The target is a putative quinol monooxygenase from Maridesulfovibrio sp., possibly a single domain of the protein, and the binder is an antibody Fv. Nothing described here has been made or assayed, so all structures and binding effects are predictions.

Target sequence: MTARIKAKSGCVDELRARLEKSVGGCAGQEGLLIYYLHQDKDDPALFMVYGHFSSEASYRMHMDSELLRKTYDDIVGLVESLPEVKFWTMLEKTGV

Starting design: VH: EVQLQQSGAELVKPGASVKLSCTASGFTNTSLFIHWVKQRPEQGLEWIGRILTGSGNTKYDPKFQGKATITADTSSNSAYLQLSSLTSEDTAVYYCSRFRLGIGLDYWGQGTLVTVSA VL: DIQMTQSPSSLSASLGGKVTITCKASQDIISALAWYQHKPGKGPRLLIHYASSLQPGIPSRFSGSGSGRDYSFSISNLEPEDIATYYCLQTLQDLTFGGGTKLEIK

Folding the sequences together gives this model.
Amino acid sequence: MTARIKAKSGCVDELRARLEKSVGGCAGQEGLLIYYLHQDKDDPALFMVYGHFSSEASYRMHMDSELLRKTYDDIVGLVESLPEVKFWTMLEKTGV
Amino acid sequence: EVQLQQSGAELVKPGASVKLSCTASGFTNTSLFIHWVKQRPEQGLEWIGRILTGSGNTKYDPKFQGKATITADTSSNSAYLQLSSLTSEDTAVYYCSRFRLGIGLDYWGQGTLVTVSA
Amino acid sequence: DIQMTQSPSSLSASLGGKVTITCKASQDIISALAWYQHKPGKGPRLLIHYASSLQPGIPSRFSGSGSGRDYSFSISNLEPEDIATYYCLQTLQDLTFGGGTKLEIK
Repeated sequence: MTARIKAKSGCVDELRARLEKSVGGCAGQEGLLIYYLHQDKDDPALFMVYGHFSSEASYRMHMDSELLRKTYDDIVGLVESLPEVKFWTMLEKTGV
Repeated sequence: EVQLQQSGAELVKPGASVKLSCTASGFTNTSLFIHWVKQRPEQGLEWIGRILTGSGNTKYDPKFQGKATITADTSSNSAYLQLSSLTSEDTAVYYCSRFRLGIGLDYWGQGTLVTVSA
Repeated sequence: DIQMTQSPSSLSASLGGKVTITCKASQDIISALAWYQHKPGKGPRLLIHYASSLQPGIPSRFSGSGSGRDYSFSISNLEPEDIATYYCLQTLQDLTFGGGTKLEIK
């Protein structure tokens, strides 16, 4: 899963803080294998979350969590547009 | 109390335009995803488009491009749907609804009936 | 564009019975599916989100299941208040409603 999130003008620092808190708060969540926050190197207002889940059920549990619910409710005033979510089939991996 | 209050019913002539309103109250956020949905008696529910009220960012279903224009006014916590070049096919109930990220359309207005009649 | 095929278009059932409605998406929607109840003169009511998660205050006789492209919604122990039109909605991208199912109690 990848999610692209664009901050509204003047909201970059606050959006970053909310996203960092959300990602850090997901530690130990069942079925959440990888959950990494990135900032675009050229556009500081653009963020990307990279997530691996053990199953669709684990993704659903993550999306229904109170932590993520609060994150979404907190960031709606800070984003330029609807976060763009895309799903991928993993064909191959090396490392973790 | 969380509410979406829509403007009253409209009776309009073909070729005219109409502007419908949706006013949000009781929400803690100053920016909302507001969606517009058309309901014709025998065609079910159709998504028209949305606006993020804090940024003014919009998106439309291709079928409503050129027909519908969605705007917002953050000072009044309102969103608007303007329908242009009205025909009998635009006769419908129009709903506004709040899209909650991670859930869907959870709060709905009461609907506004638009009747296009010669 | 993601297309949603909902079946059947209408149902007739007895009080206390059970009905099942299905929705098929044109592509995998990763459980990003909601179910709505719509009664005349009222705005639609969200019953279920993420295919199977019941909204607060919705009776447990409403249920949803499915994954990928194939989803189902059931009402058990049918009551007169369940007379309505039911819709699925894909929420993955650019919202798309199913065609709806009119439920009647005979």

H: and L: mark the binder's heavy and light chains, and unprefixed residues belong to the target. Numbering runs sequentially along each chain rather than following an antibody scheme.

The light chain sits against a helical stretch of the target. L:I30 touches E56, Y59 and the loop residue F87, which L:L92 also reaches, while L:Y50 lies against R60 and M63. L:S31 hydrogen-bonds to E56 and R60, and both L:H49 and L:S53 bond to D64.

The heavy chain covers the helical residues from R69 to V76 and the loop that follows. H:R100 forms a salt bridge with D73, H:I103 meets R69, and H:L101 rests on Y72. H:N29 bonds to the D73 backbone, and H:F33 spans V76, S81 and L82. H:R50, H:L52, H:S55 and H:N57 line the loop from V79 to L82.

## Candidate 1

The edits are H:F33→H + L:S53→T. The phenylalanine, in CDR-H1, touches V76, S81 and L82, and the serine, in CDR-L2, hydrogen-bonds to D64.

Computed binding goes down, and the starting design remains the running best. H:H33 bonds to Y72 and keeps L82 but lets go of V76 and S81. L:T53 bonds to R60 instead of D64. A smaller, polar ring may cover the greasy patch less well, though either edit could be responsible.

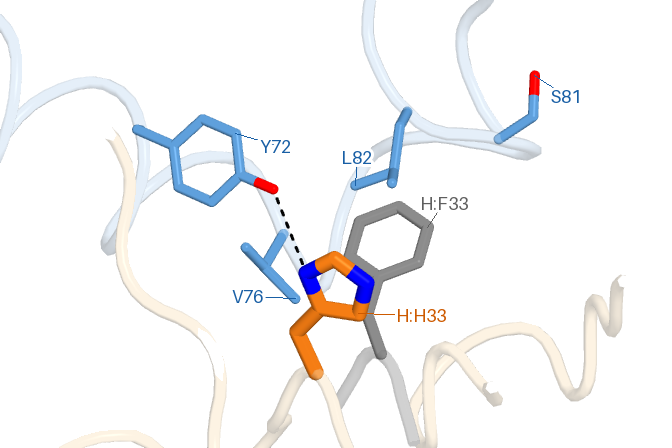
H:F33→H beside Y72, V76, S81 and L82, with the old side chain gray, the new one orange and target residues blue. Throughout, dashed lines are the polar contacts of just the one model drawn; the description keeps to bonds found in a majority of the models.

## Candidate 2

This candidate combines H:L52→H + L:T91→F. The CDR-H2 leucine lies against V79 and S81, while the CDR-L3 threonine has no lasting contact with the target.

Predicted affinity falls sharply. H:H52 touches E80 and hydrogen-bonds to the backbone of V76, V79 and E80, and L:F91 still makes no stable contact. The new bonds may not repay the cost of burying a polar ring, or the bulky phenylalanine may disturb the binder's own loops.

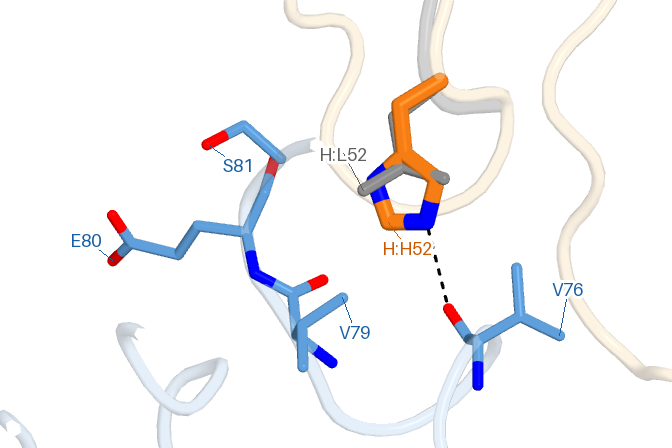
H:L52→H with V76, V79, E80 and S81.

## Candidate 3

Next comes H:N29→L + L:S31→A. In CDR-H1, the asparagine bonds to the D73 backbone and touches V76. In CDR-L1, the serine rests against R60 and bonds to both it and E56.

Computed binding drops a long way, and the complex can no longer be placed reliably. Neither new side chain can hydrogen-bond, so a plausible cause is the loss of polar anchors on both chains at once.

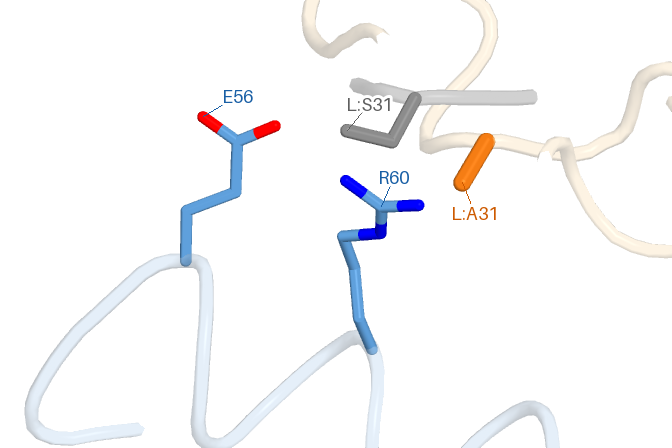
L:S31→A near E56 and R60.

## Candidate 4

The single edit L:I30→V shortens a CDR-L1 side chain that contacts E56, Y59 and F87.

Predicted affinity is essentially unchanged, and the running best keeps its isoleucine. Valine reaches the same residues, which suggests that a branched hydrophobic group is enough here and the extra carbon adds little.

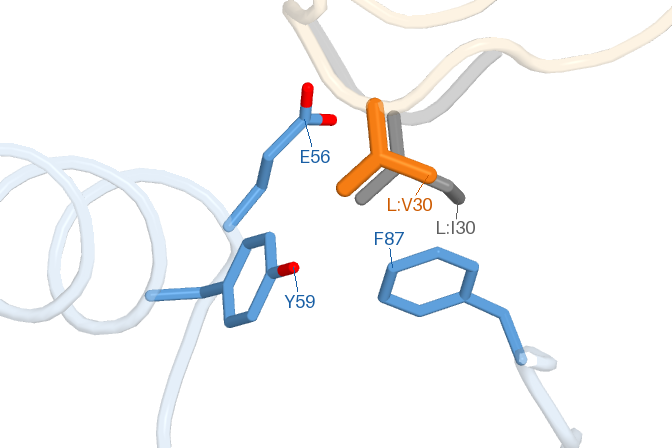
L:I30→V against E56, Y59 and F87.

## Candidate 5

Here the edits are H:S55→N + H:G102→D. The CDR-H2 serine touches E80 and bonds to its backbone. The CDR-H3 glycine only grazes Y72.

The result is a steep fall in predicted affinity, with no dependable binding geometry. Aspartate puts bulk and charge where there was no side chain, and asparagine may fit poorly beside E80. The effects cannot be separated.

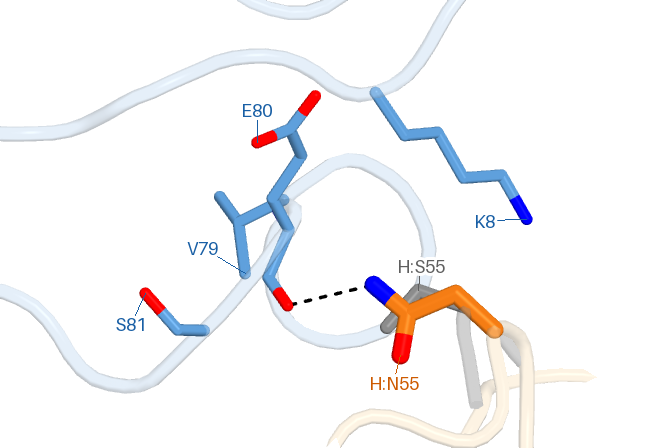
H:S55→N with K8, V79, E80 and S81.

## Candidate 6

Both edits in H:L52→I + H:S55→N lie in CDR-H2, where the leucine contacts V79 and S81 and the serine holds the E80 backbone.

Computed binding goes far down, and the binder's placement is again uncertain. Asparagine at H:55 is shared with candidate 5, making it a suspect, but it is never tried alone. Isoleucine, which branches closer to the backbone than leucine, could also crowd the target loop.

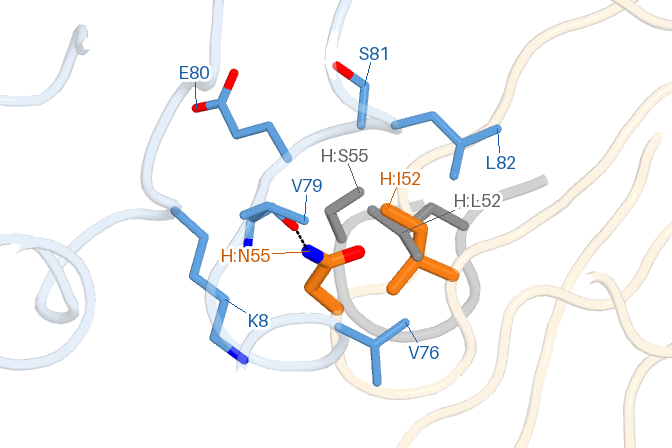
H:L52→I + H:S55→N beside K8, V76, V79, E80, S81 and L82.

## Candidate 7

This pair is H:R100→K + L:S53→D. The CDR-H3 arginine forms a salt bridge with D73 while lying against the similarly charged R69. The serine bonds to D64.

Predicted affinity falls heavily, leaving no trustworthy model of the complex. An aspartate facing D64 would probably be repelled. Lysine keeps the positive charge but may not reproduce the broad hydrogen-bonding geometry of arginine.

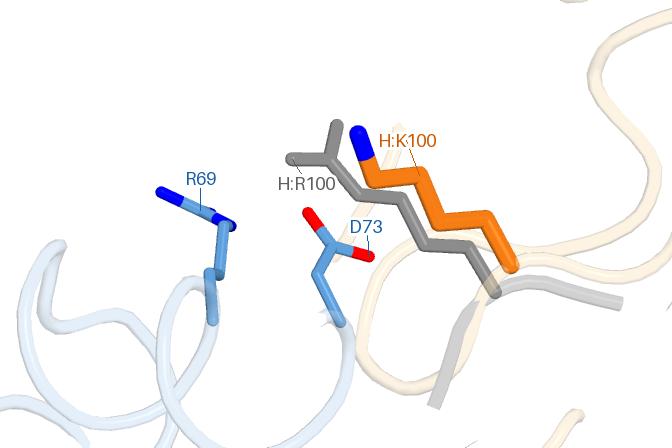
H:R100→K near R69 and D73.

## Candidate 8

H:L101→M changes one CDR-H3 residue, whose only target contact is Y72.

Computed binding goes up, and this becomes the running best. Methionine keeps Y72 and also reaches V76, L82 and P83. Its longer, flexible side chain appears to fill a hydrophobic hollow between helix and loop that leucine leaves open. With no other edit present, the gain belongs to this one.

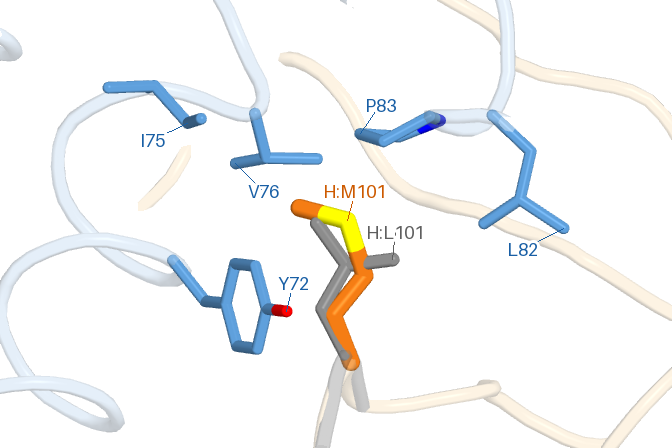
H:L101→M among Y72, I75, V76, L82 and P83.

## Candidate 9

On the design carrying H:M101, the edits are H:S55→T + L:S52→Q. The heavy-chain serine touches E80 and bonds to its backbone, and the CDR-L2 serine bonds to R60.

Predicted affinity rises, and both edits join the running best. H:T55 preserves the E80 interactions and adds contact with K8. L:Q52 lies against R60 without the hydrogen bond, and the L:G66 backbone loses its bond to R60 too. Added surface contact may outweigh those losses, though neither edit can take the credit alone.

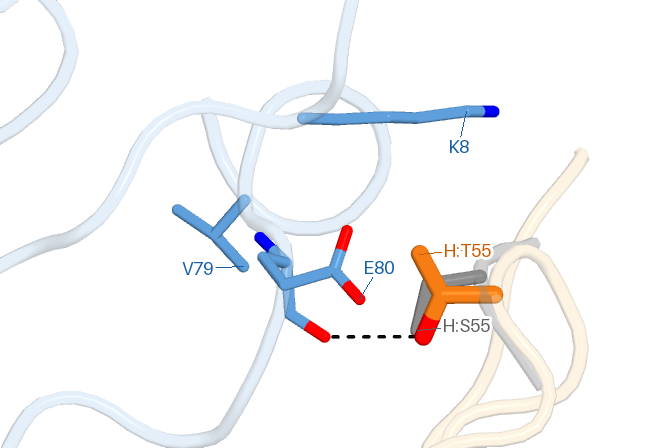
H:S55→T with K8, V79 and E80.

## Candidate 10

L:Y50→D replaces the CDR-L2 ring that rests on R60 and M63.

Computed binding goes down, so the edit is dropped. The aspartate gives up both contacts and sits near the negative charge of D64. Hydrogen bonds from L:H49 to D64 and from the L:G68 backbone to E56 also disappear. Although R60 is positive, this spot seems to need a broad side chain more than an opposite charge.

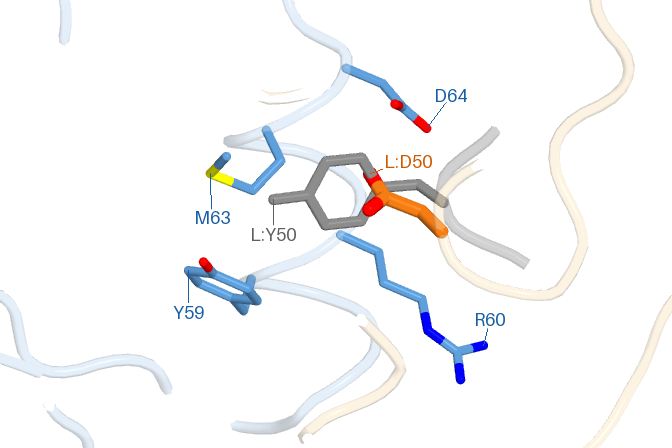
L:Y50→D beside Y59, R60, M63 and D64.

## Candidate 11

The edits H:R100→L + L:D28→A each remove a charge that sits near a like one. The arginine lies against R69 but also pairs with D73, and the CDR-L1 aspartate is close to E56.

Predicted affinity falls, and the running best stands. Neither replacement keeps a steady hold on the target, although H:N29 gains a bond to D73. Losing the salt bridge probably costs more than any relief from repulsion, but the alanine's share is unknown.

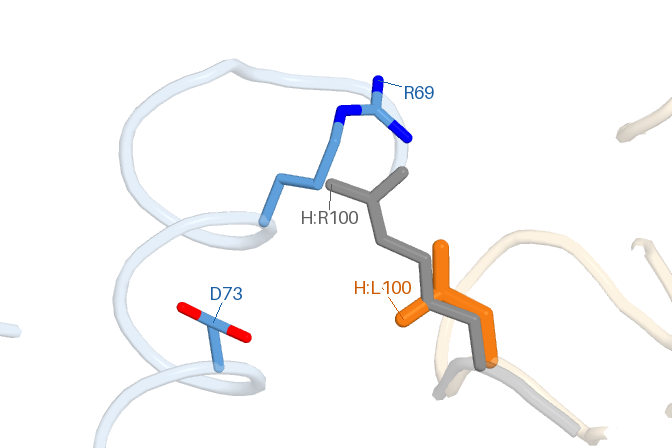
H:R100→L near R69 and D73.

## Candidate 12

This candidate carries H:F33→L + L:S31→R. The phenylalanine covers V76, S81 and L82. The serine bonds to E56 through both backbone and side chain, and also touches and bonds to R60.

A large drop in computed binding follows, and no well-defined complex emerges. Arginine could in principle pair with E56, but it brings bulk and positive charge right beside R60. Leucine, meanwhile, offers less surface than the aromatic ring. Either could contribute.

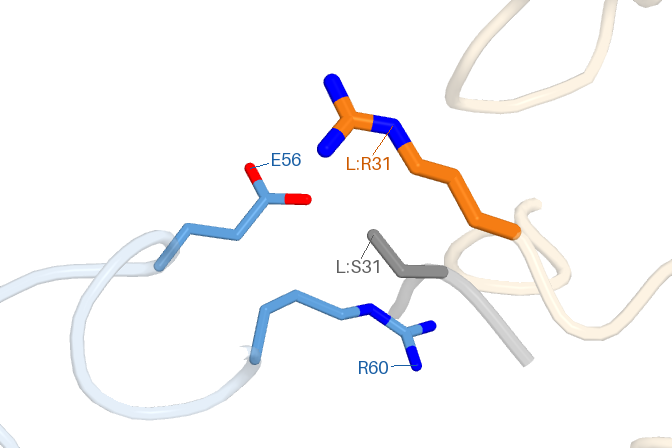
L:S31→R with E56 and R60.

## Candidate 13

The edits are L:Y50→W + L:L92→I. The tyrosine contacts R60 and M63, and the CDR-L3 leucine touches F87.

Predicted affinity rises, making this the running best. L:W50 extends across Y59, R60, M63 and D64, while L:I92 keeps F87. H:N29 picks up a bond to the D73 backbone, and L:S31 loses its bond to R60. The wider ring is the likelier source of the gain, consistent with candidate 10, but it is not tested apart from the isoleucine.

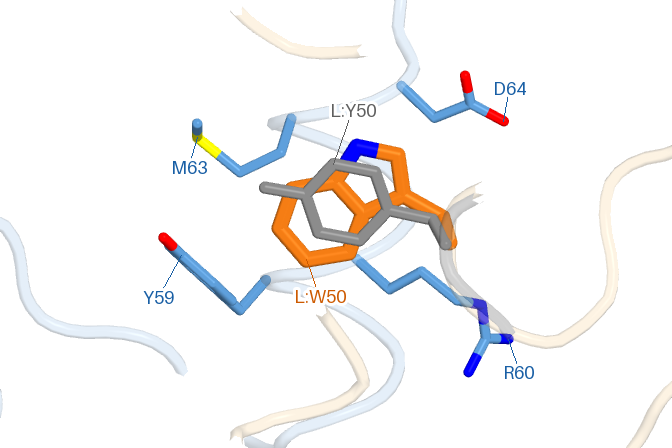
L:Y50→W against Y59, R60, M63 and D64.

## Candidate 14

H:L52→M alters the CDR-H2 leucine that lies against V79 and S81.

Computed binding goes down, and leucine stays. Methionine keeps both contacts and adds E80, while H:N29 loses its bond to the D73 backbone. The contacts do not clearly explain the decline, though the longer side chain may shift how the heavy chain sits.

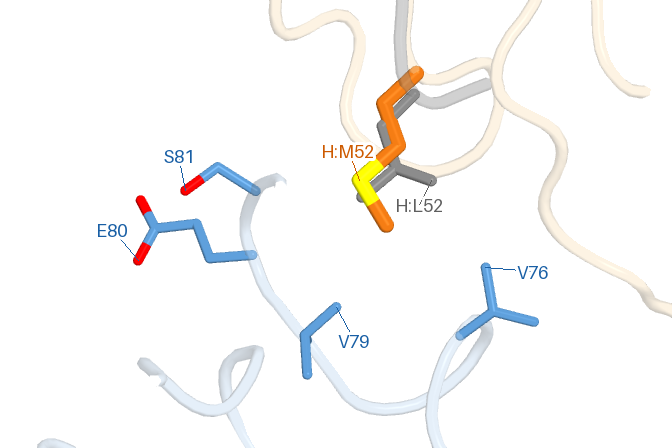
H:L52→M with V76, V79, E80 and S81.

## Candidate 15

Here the pair is H:S31→L + L:I30→P. The CDR-H1 serine only brushes V76 and G77, and the isoleucine contacts E56, Y59 and F87.

Predicted affinity falls steeply, and neither edit is kept. H:L31 rests on G77, and L:P30 retains the isoleucine's partners. Elsewhere the heavy chain gains some contacts, but H:T55 loses its bond to the E80 backbone, H:R50 leaves L82 and H:L52 leaves S81. The leucine may push the heavy chain out of position, or proline may strain CDR-L1.

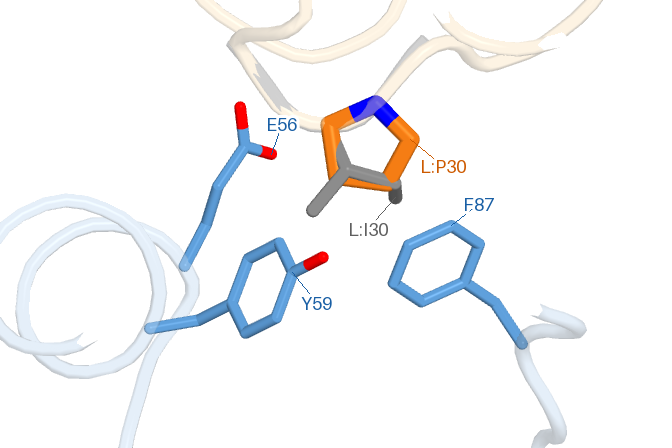
L:I30→P beside E56, Y59 and F87.

## The resulting design

The best design overall is candidate 13, which carries H:S55→T + H:L101→M + L:Y50→W + L:S52→Q + L:L92→I. Its computed binding is far above that of the start, and its interface is modelled with confidence.

Final design: VH: EVQLQQSGAELVKPGASVKLSCTASGFTNTSLFIHWVKQRPEQGLEWIGRILTGTGNTKYDPKFQGKATITADTSSNSAYLQLSSLTSEDTAVYYCSRFRMGIGLDYWGQGTLVTVSA VL: DIQMTQSPSSLSASLGGKVTITCKASQDIISALAWYQHKPGKGPRLLIHWAQSLQPGIPSRFSGSGSGRDYSFSISNLEPEDIATYYCLQTIQDLTFGGGTKLEIK

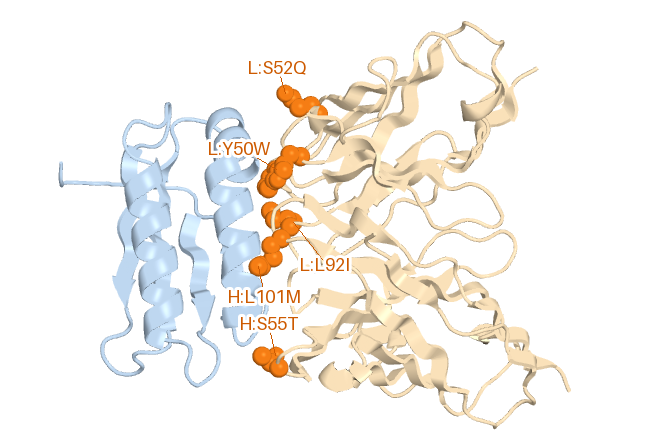
The whole final complex, with the target pale blue, the binder pale orange and side chains that differ from the start shown as orange spheres.

## What this target wants

The predictions favor hydrophobic coverage of two surfaces. The hollow formed by Y72, V76, L82 and P83 suits a long, flexible methionine at H:101, the clearest single gain, with phenylalanine beside it at H:33. The helical face from Y59 to D64 suits a large aromatic at L:50, with tryptophan in the best design. Near F87, branched aliphatic residues serve: isoleucine or valine at L:30 and isoleucine or leucine at L:92.

Around these surfaces, the favored designs keep closely fitted polar contacts. H:R100 pairs with D73, H:N29 holds the D73 backbone, and a small hydroxyl residue at H:55 holds the E80 backbone. L:S31 bonds to E56, and L:H49 and L:S53 bond to D64. Leucine is the preferred residue at H:52, against V79 and S81, and glutamine at L:52 can lie along R60. Much of this rests on paired edits or on contacts alone, so individual contributions remain uncertain.

The predictions argue against acidic side chains near D64 and against methionine at H:52. More tentatively, they disfavor asparagine at H:55 and replacing H:F33, H:R100 or L:S31. Extra hydrogen bonds or fewer like-charge neighbors do not guarantee better predicted affinity, and the favored edits extend coverage while leaving most of the polar anchors in place.